Interviewer: The target is a DsbA family protein from Streptomyces, possibly a single domain of it: MSDTDPARPVLDVWCALQCPDCRTALADLRALRDRFGDALEIRLRHFPLERHRHAHAAAQAAEEALAQGQGWPYAEAVLARTGELAERGELLLVEIARELGLDAEEMDTALIDGRHILIVDADQAEGKAIGVTGTPTYVIGGERLDGGKSQEGLRARIEEIAARLLDGRS

The starting nanobody, numbered sequentially like the target, is: QVQLQESGGGLVQAGGSLRLSCAASGTDSIFAVTGWYRQAPGKERELVAGINIVGYTRYADSVKSRFTISRDNAKNTVYLQMNSLKPEDTAVYYCAAVDVGDRKKLYWGQGTQVTVSS

The predicted pose of the binder on its target:
Amino acid sequence: MSDTDPARPVLDVWCALQCPDCRTALADLRALRDRFGDALEIRLRHFPLERHRHAHAAAQAAEEALAQGQGWPYAEAVLARTGELAERGELLLVEIARELGLDAEEMDTALIDGRHILIVDADQAEGKAIGVTGTPTYVIGGERLDGGKSQEGLRARIEEIAARLLDGRS
Amino acid sequence: QVQLQESGGGLVQAGGSLRLSCAASGTDSIFAVTGWYRQAPGKERELVAGINIVGYTRYADSVKSRFTISRDNAKNTVYLQMNSLKPEDTAVYYCAAVDVGDRKKLYWGQGTQVTVSS
Repeated sequence: MSDTDPARPVLDVWCALQCPDCRTALADLRALRDRFGDALEIRLRHFPLERHRHAHAAAQAAEEALAQGQGWPYAEAVLARTGELAERGELLLVEIARELGLDAEEMDTALIDGRHILIVDADQAEGKAIGVTGTPTYVIGGERLDGGKSQEGLRARIEEIAARLLDGRS
Repeated sequence: QVQLQESGGGLVQAGGSLRLSCAASGTDSIFAVTGWYRQAPGKERELVAGINIVGYTRYADSVKSRFTISRDNAKNTVYLQMNSLKPEDTAVYYCAAVDVGDRKKLYWGQGTQVTVSS
């Protein structure tokens, strides 16, 4: 599926990168990628939570990593280390970029100059406007699915919607 | 064809005030977030202030209490009131905005020079 196919289904995943429930959701996201491949776009949407001191910076770092071609691998690496993030902050964010072979100097510059702040703020504002109150929250096919309290059956529902949207394209 | 046009820059003495405006054209859309960046000679660009669609604001520590961002949705314009200006505020100021309908569309103005003389 190319970038120019306007009918490609999109799963928006509203996450905070310091949130343990978002870390838990990674297994479901992996299964969705395995099943649908490039036919389903899984898009990270930022919803940093105010109680998480470094969540906004982590979201900015994920946007820089996306610009460098490794958005989800970066976000997953950050989610795997939420305890370290709480203690080390932006030093960890730059270190993860280096571990993944990204341009760590450009990552550090992006966190200093704030080039991604407005994008993260725009995501958060949109999330609030559509009723996101916790993370993770999924949006696909116009349906919002709250994953924060219970994730049982949630992947199956997402798979059902994605399959229906893909059948409607063919 | 969305265009952001800054105005209100210029030369001012330290302690003075300027009001920058960022007017948008080529769209009926309301922006999810609009902000002001600045870049001084030899320094990294930095966010100065931002305002979102519901009025939440953010400011760089270096400008808190001296600068105020506001918006007029009827004119599709965002303002930066800059008071108690210091020589270190000298920079090119850029307006930037994110479209409500497409977060991947970040628009930039061409910049306006602010020079604060001692």

Designer: Every structure and outcome here is a model's prediction, with no experiment behind it.

Interviewer: What do the nanobody mutations I53W and V98M do?

Designer: Computed binding drops sharply. W53 in CDR2 reaches the target's A129, but in CDR3, valine 98 lies against the target's L118, I119 and A122, whereas methionine keeps only I119. The binder's A32 and V33 also leave A122, so the fit along this helix seems to loosen.

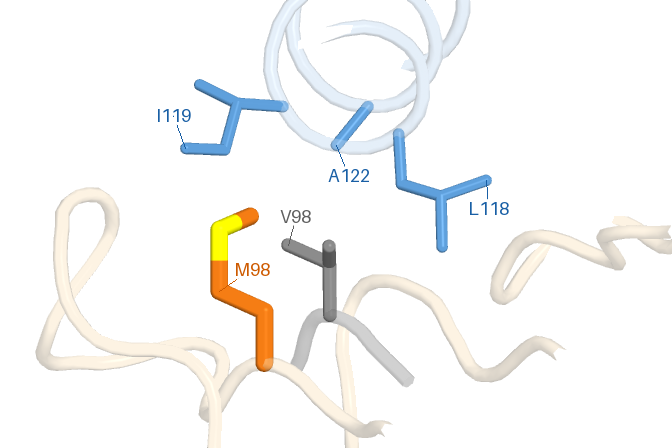
V98M beside the target's L118, I119 and A122, with the old side chain gray, the new one orange and target residues blue. Each close-up shows one of several predicted models, with close polar atoms joined by dashes; the description keeps to bonds found in a majority of the models.

Interviewer: And R103F with K104N, in CDR3?

Designer: That variant is predicted to bind far more weakly. R103 forms salt bridges with the target's E63 and D123; phenylalanine cannot, and finds no lasting partner. Position 104 goes from no stable contact to grazing the target's I119. Removing both positive charges near acidic residues may be costly.

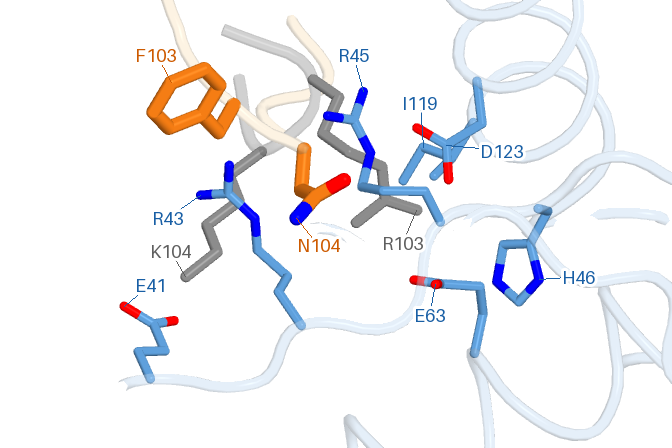
R103F and K104N, with target residues including R45, E63, I119 and D123.

Interviewer: What about A32L and V54L?

Designer: Computed binding goes up, and this becomes the parent sequence. Position 32 in CDR1 stays against the target's A122. In CDR2, leucine 54 reaches the target's A125 and K128, where the shorter valine has no steady contact. Covering more of the helix plausibly helps, though the binder's R103 also trades its E63 salt bridge for one with E126.

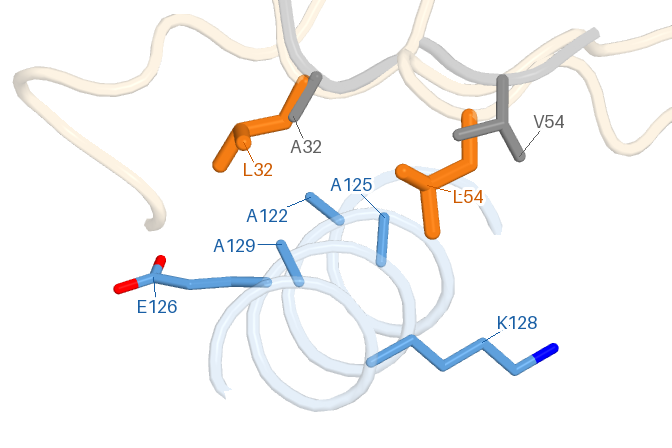
A32L and V54L near the target's A122, A125 and K128.

Interviewer: How does that parent take N52Y and L106Q?

Designer: Predicted binding is much weaker, and the model cannot place the nanobody reliably. In the parent, N52 in CDR2 rests on the target's A125, and L106 in CDR3 on its L118. Tyrosine may crowd the first spot, and polar glutamine may suit the second poorly.

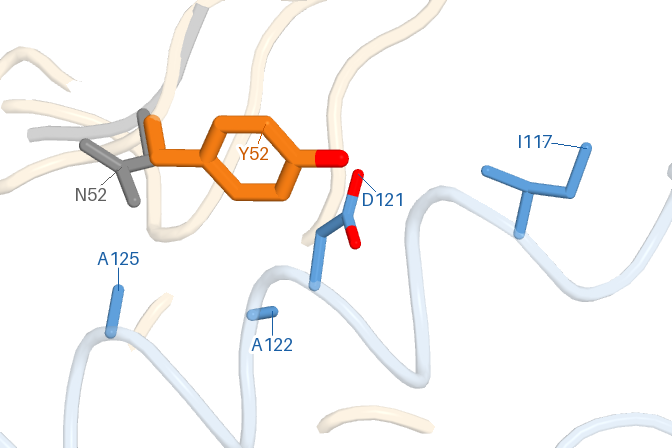
N52Y overlaid on the parent's pose, near the target's D121, A122 and A125.

Interviewer: The next step pairs Y56F with L106G.

Designer: Computed binding falls steeply. Y56 in CDR2 only brushes the target's K128, and phenylalanine holds no contact. Glycine has no side chain to cover the target's L118. The nanobody shifts, and its N52 leaves A125, so the effect spreads beyond the mutated sites.

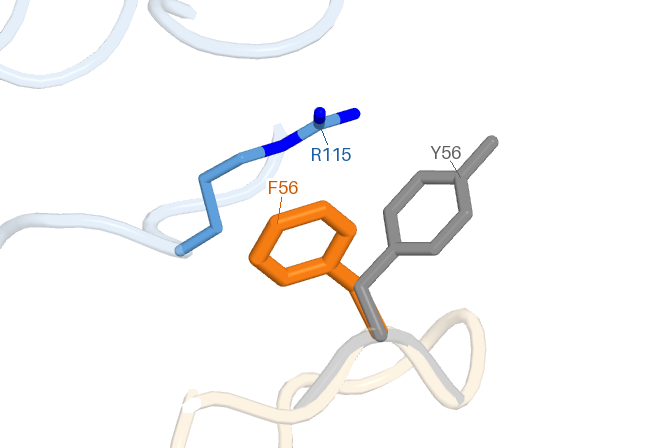
Y56F near the target's R115, with the parent overlaid on the new pose.

Interviewer: What happens with V33P and R103A?

Designer: The design is predicted to bind more weakly. V33 in CDR1 touches the target's L118 and A122, while proline keeps only A122. Alanine 103 gives up the salt bridge to the target's E126, although the binder's K104 picks one up with D123.

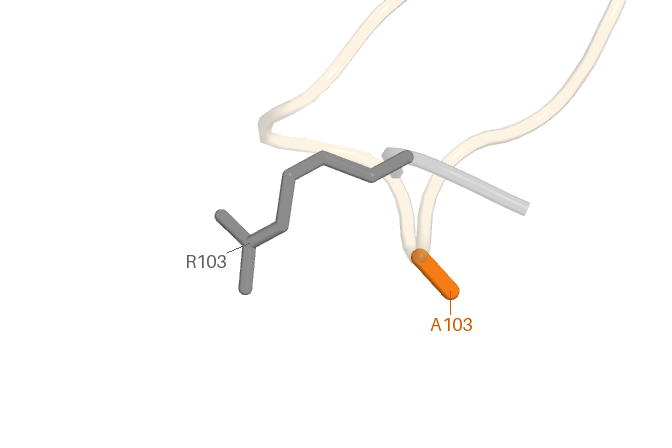
R103A, with the parent overlaid on the new pose and no target residue close enough to draw.

Interviewer: And R103A with L106V?

Designer: Computed binding is essentially unchanged, and the parent stays. Alanine loses the E126 salt bridge and just skims the target, while position 106 moves from the target's L118 to I119. So R103 can be spared here, perhaps because it sits near the target's positive R43 and R45, which offset its attraction. That hints at proline as the trouble in the previous step.

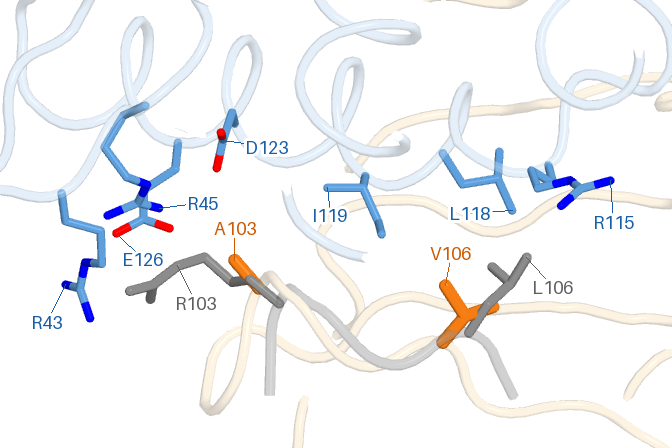
R103A and L106V, with the target's R43, R45, L118, I119 and E126.

Interviewer: What comes of R58K and V98K?

Designer: A large drop in computed binding. R58 in CDR2 hydrogen-bonds to the target's H56, lies against H56 and I117, and forms a salt bridge with D121. Lysine, lacking arginine's broad, flat tip, keeps only the bridge. K98 loses the target's L118 and brings charge to a nonpolar patch.

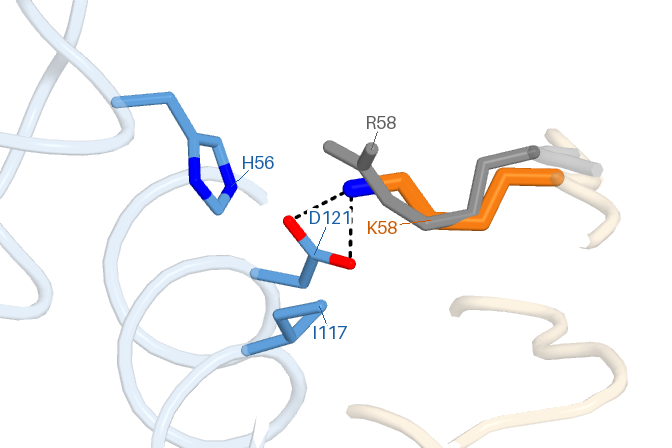
R58K beside the target's H56, I117 and D121.

Interviewer: How about G35L with N52F?

Designer: The prediction is far weaker binding, with no dependable pose. The parent's G35, in CDR1, lightly touches the target's L118, and N52 meets its A125. Both replacements add bulk where there may be little room.

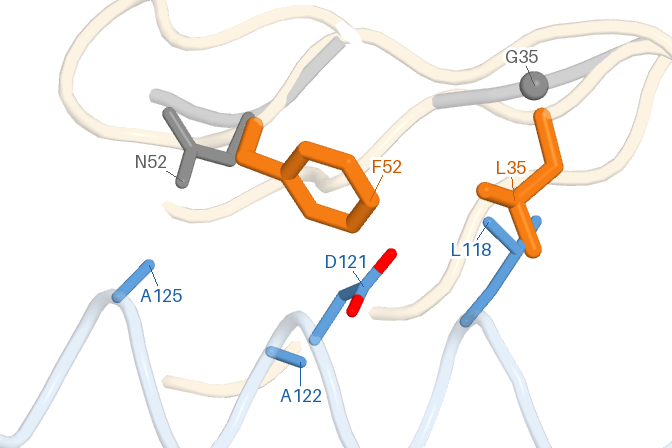
G35L and N52F overlaid on the parent's pose, near the target's L118 and A125.

Interviewer: And L32F with Y56F?

Designer: Computed binding goes down. F32 keeps leucine's contact with the target's A122 and adds E126, while F56 loses tyrosine's faint touch on K128. The binder's K104 also leaves the target's E63. These modest changes don't clearly explain the decline.

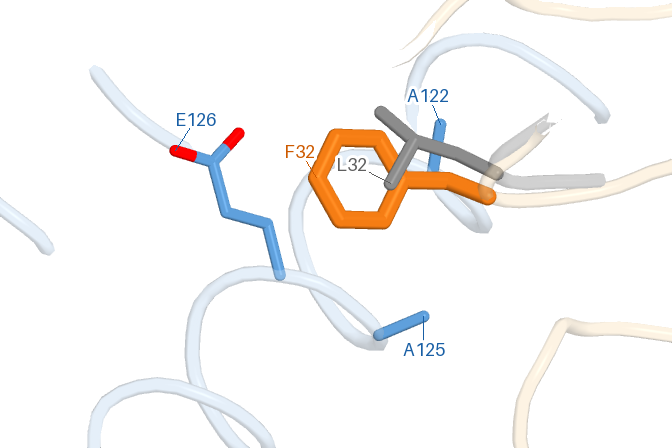
L32F beside the target's A122, A125 and E126.

Interviewer: What do R58I and A96V give?

Designer: Much weaker predicted binding. Isoleucine still touches the target's D121 but cannot form arginine's salt bridge, and it loses H56 and I117. Valine 96 in CDR3 meets the target's L118 more fully than alanine does, yet the nanobody shifts, and its L32 and N52 lose their hold on the helix.

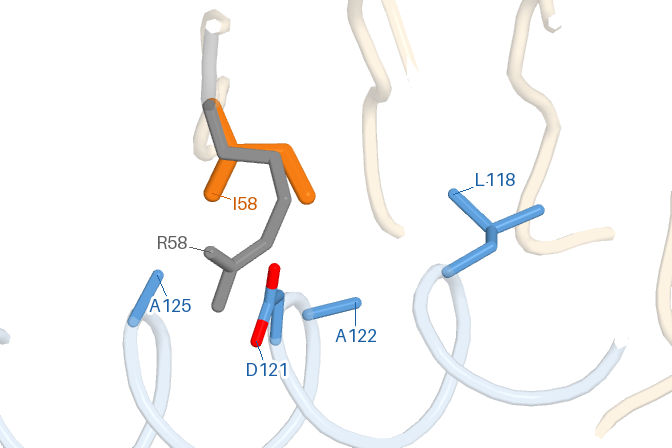
R58I near the target's L118 and D121, with the parent overlaid on the new pose.

Interviewer: Then V33R with G35V?

Designer: Computed binding plunges, and no trustworthy pose emerges. In the parent, both positions face the target's L118, with V33 also on A122. A long, charged arginine probably fits that nonpolar surface badly, and valine may crowd the space glycine leaves.

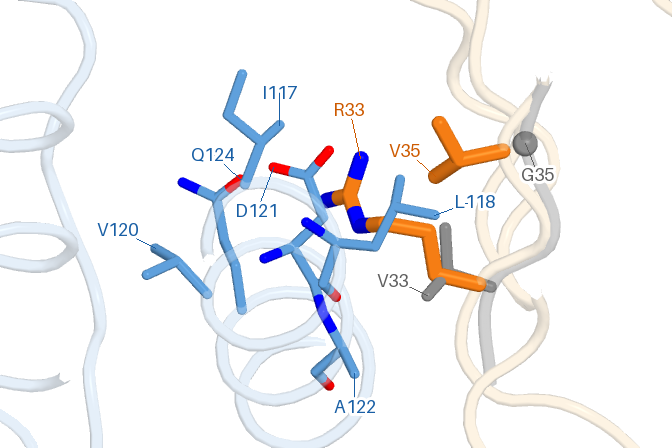
V33R and G35V overlaid on the parent's pose, near the target's L118, D121 and A122.

Interviewer: What about L32F with I53S?

Designer: This pair is predicted to bind more weakly. F32 spreads from the target's A122 onto A125 and E126, while serine loses isoleucine's slight contact with A125. Both variants with F32 gain contacts there and still decline, so leucine may fit better, though neither isolates the ring.

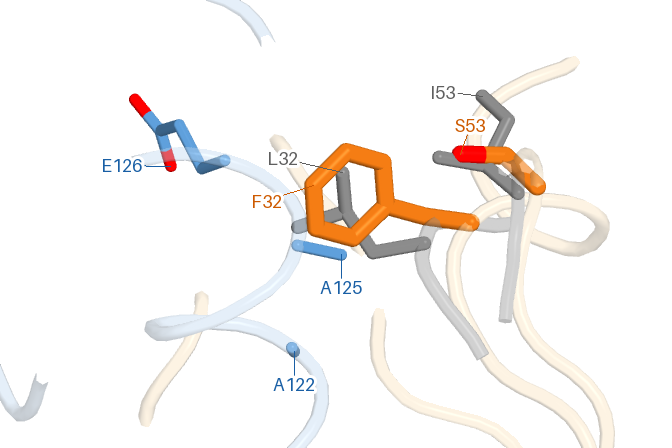
L32F and I53S near the target's A122, A125 and E126.

Interviewer: And R58K with L106I?

Designer: Computed binding goes down a long way. Lysine retains the target's I117 and the D121 salt bridge but again loses H56, suggesting that charge alone cannot replace arginine. Position 106 moves from the target's L118 to R115, and the binder's L32, L54 and V98 each lose contact with part of the helix.

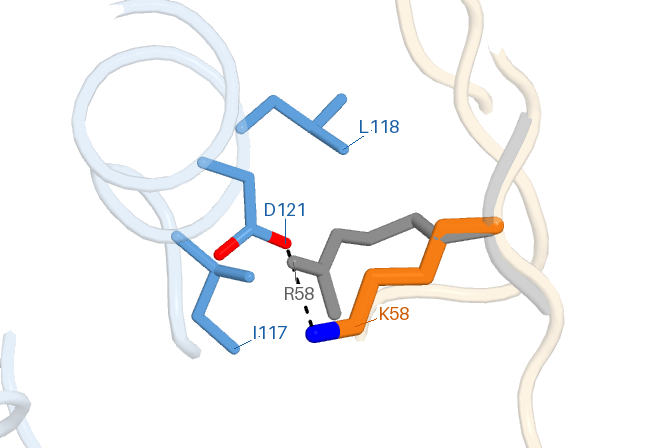
R58K near the target's I117, L118 and D121, with the parent overlaid on the new pose.

Interviewer: How do A96T and V98S fare?

Designer: Predicted binding weakens. Threonine, like alanine, only grazes the target's L118. Small, polar serine gives up valine's packing across L118, I119 and A122 for a faint touch on A122, which seems the likelier cause.

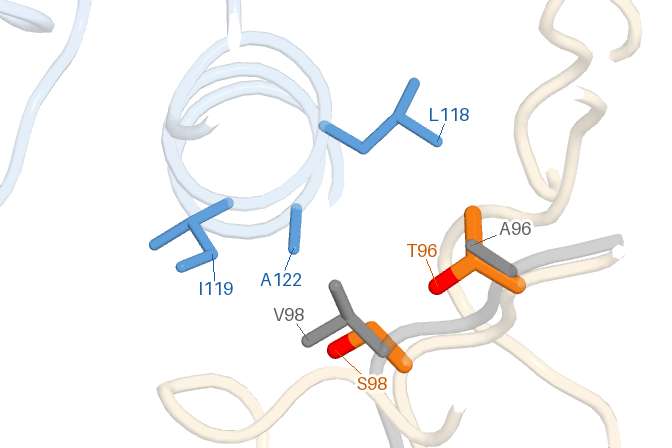
A96T and V98S beside the target's L118, I119 and A122.

Interviewer: What happens with I53F and Y56D?

Designer: The design is predicted to bind more tightly and becomes the parent sequence. Where isoleucine hardly reaches the target's A125, phenylalanine covers A125 and A129, whose small side chains plausibly leave room for a ring. Aspartate turns tyrosine's glancing contact with the target's K128 into a salt bridge. The binder's R103 also regains its bridge to E63. Either mutation could be responsible, or both.

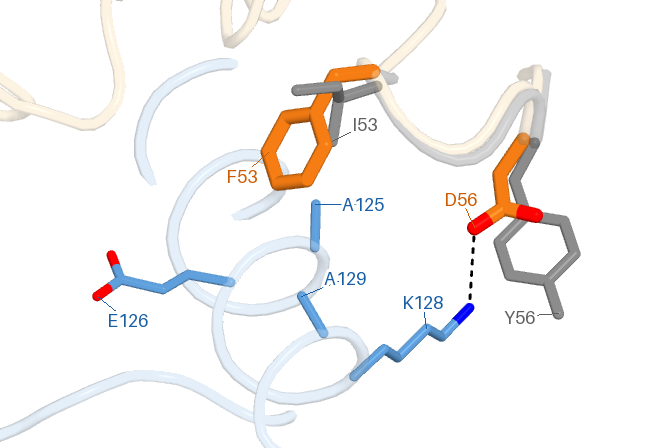
I53F and Y56D beside the target's A125, K128 and A129.

Interviewer: How does this parent respond to T34R and V98P?

Designer: Computed binding falls heavily. Position 34 in CDR1 only skims the target's L118 with either side chain. Proline keeps valine's L118 and I119 contacts but loses A122. It may also reshape CDR3, since the binder's V100 leaves the target's E126 and R103 loses its bridge to E63.

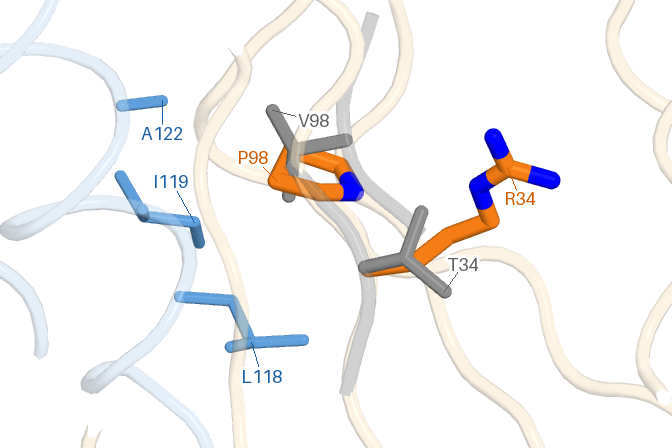
T34R and V98P near the target's L118, I119 and A122.

Interviewer: And N52Y with L106I?

Designer: Modelled binding is far weaker. Isoleucine preserves the contact with the target's L118. Tyrosine hydrogen-bonds to the target's D121 but abandons asparagine's place on A125, and the binder's L54 loses A125 and K128. The ring may be pushing CDR2 out of position.

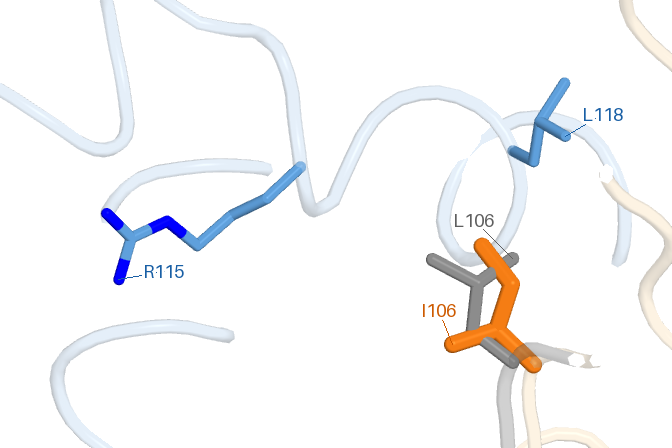
L106I beside the target's R115 and L118.

Interviewer: Which design comes out best overall?

Designer: The one carrying A32L, I53F, V54L and Y56D, which has a confidently modelled interface and is predicted to bind more tightly than the start: QVQLQESGGGLVQAGGSLRLSCAASGTDSIFLVTGWYRQAPGKERELVAGINFLGDTRYADSVKSRFTISRDNAKNTVYLQMNSLKPEDTAVYYCAAVDVGDRKKLYWGQGTQVTVSS

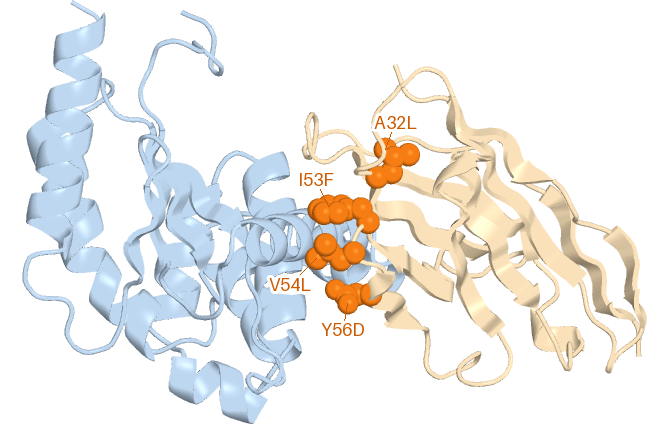
The final complex, with the target pale blue, the binder pale orange and side chains that differ from the start as orange spheres.

Interviewer: So what does this target want from a binder?

Designer: The predictions favor close coverage of its helix from I117 to A129. Since mutations come in pairs, preferences at single positions are inferences.

The target's L118, I119 and A122 suit compact, nonpolar side chains, as in the binder's V33 and V98, supported by L106. In the framework, Y37 lies against L118 and hydrogen-bonds to the backbone of the target's G114, while L47 covers its I117. Arginine is favored at binder position 58, where it joins the target's H56, I117 and D121.

Farther along the helix, the favored arrangement is F53 and L54 over the target's A125, A129 and K128, with an acidic D56 facing K128. The binder's R103 and K104 meet the target's acidic E63, though R103 looks replaceable in at least one setting.

The predictions argue against added bulk at binder position 35, rings at 32 or 52, proline or arginine at 33, and replacing R58 or V98. A new contact seems worth having mainly when the central fit on the helix survives.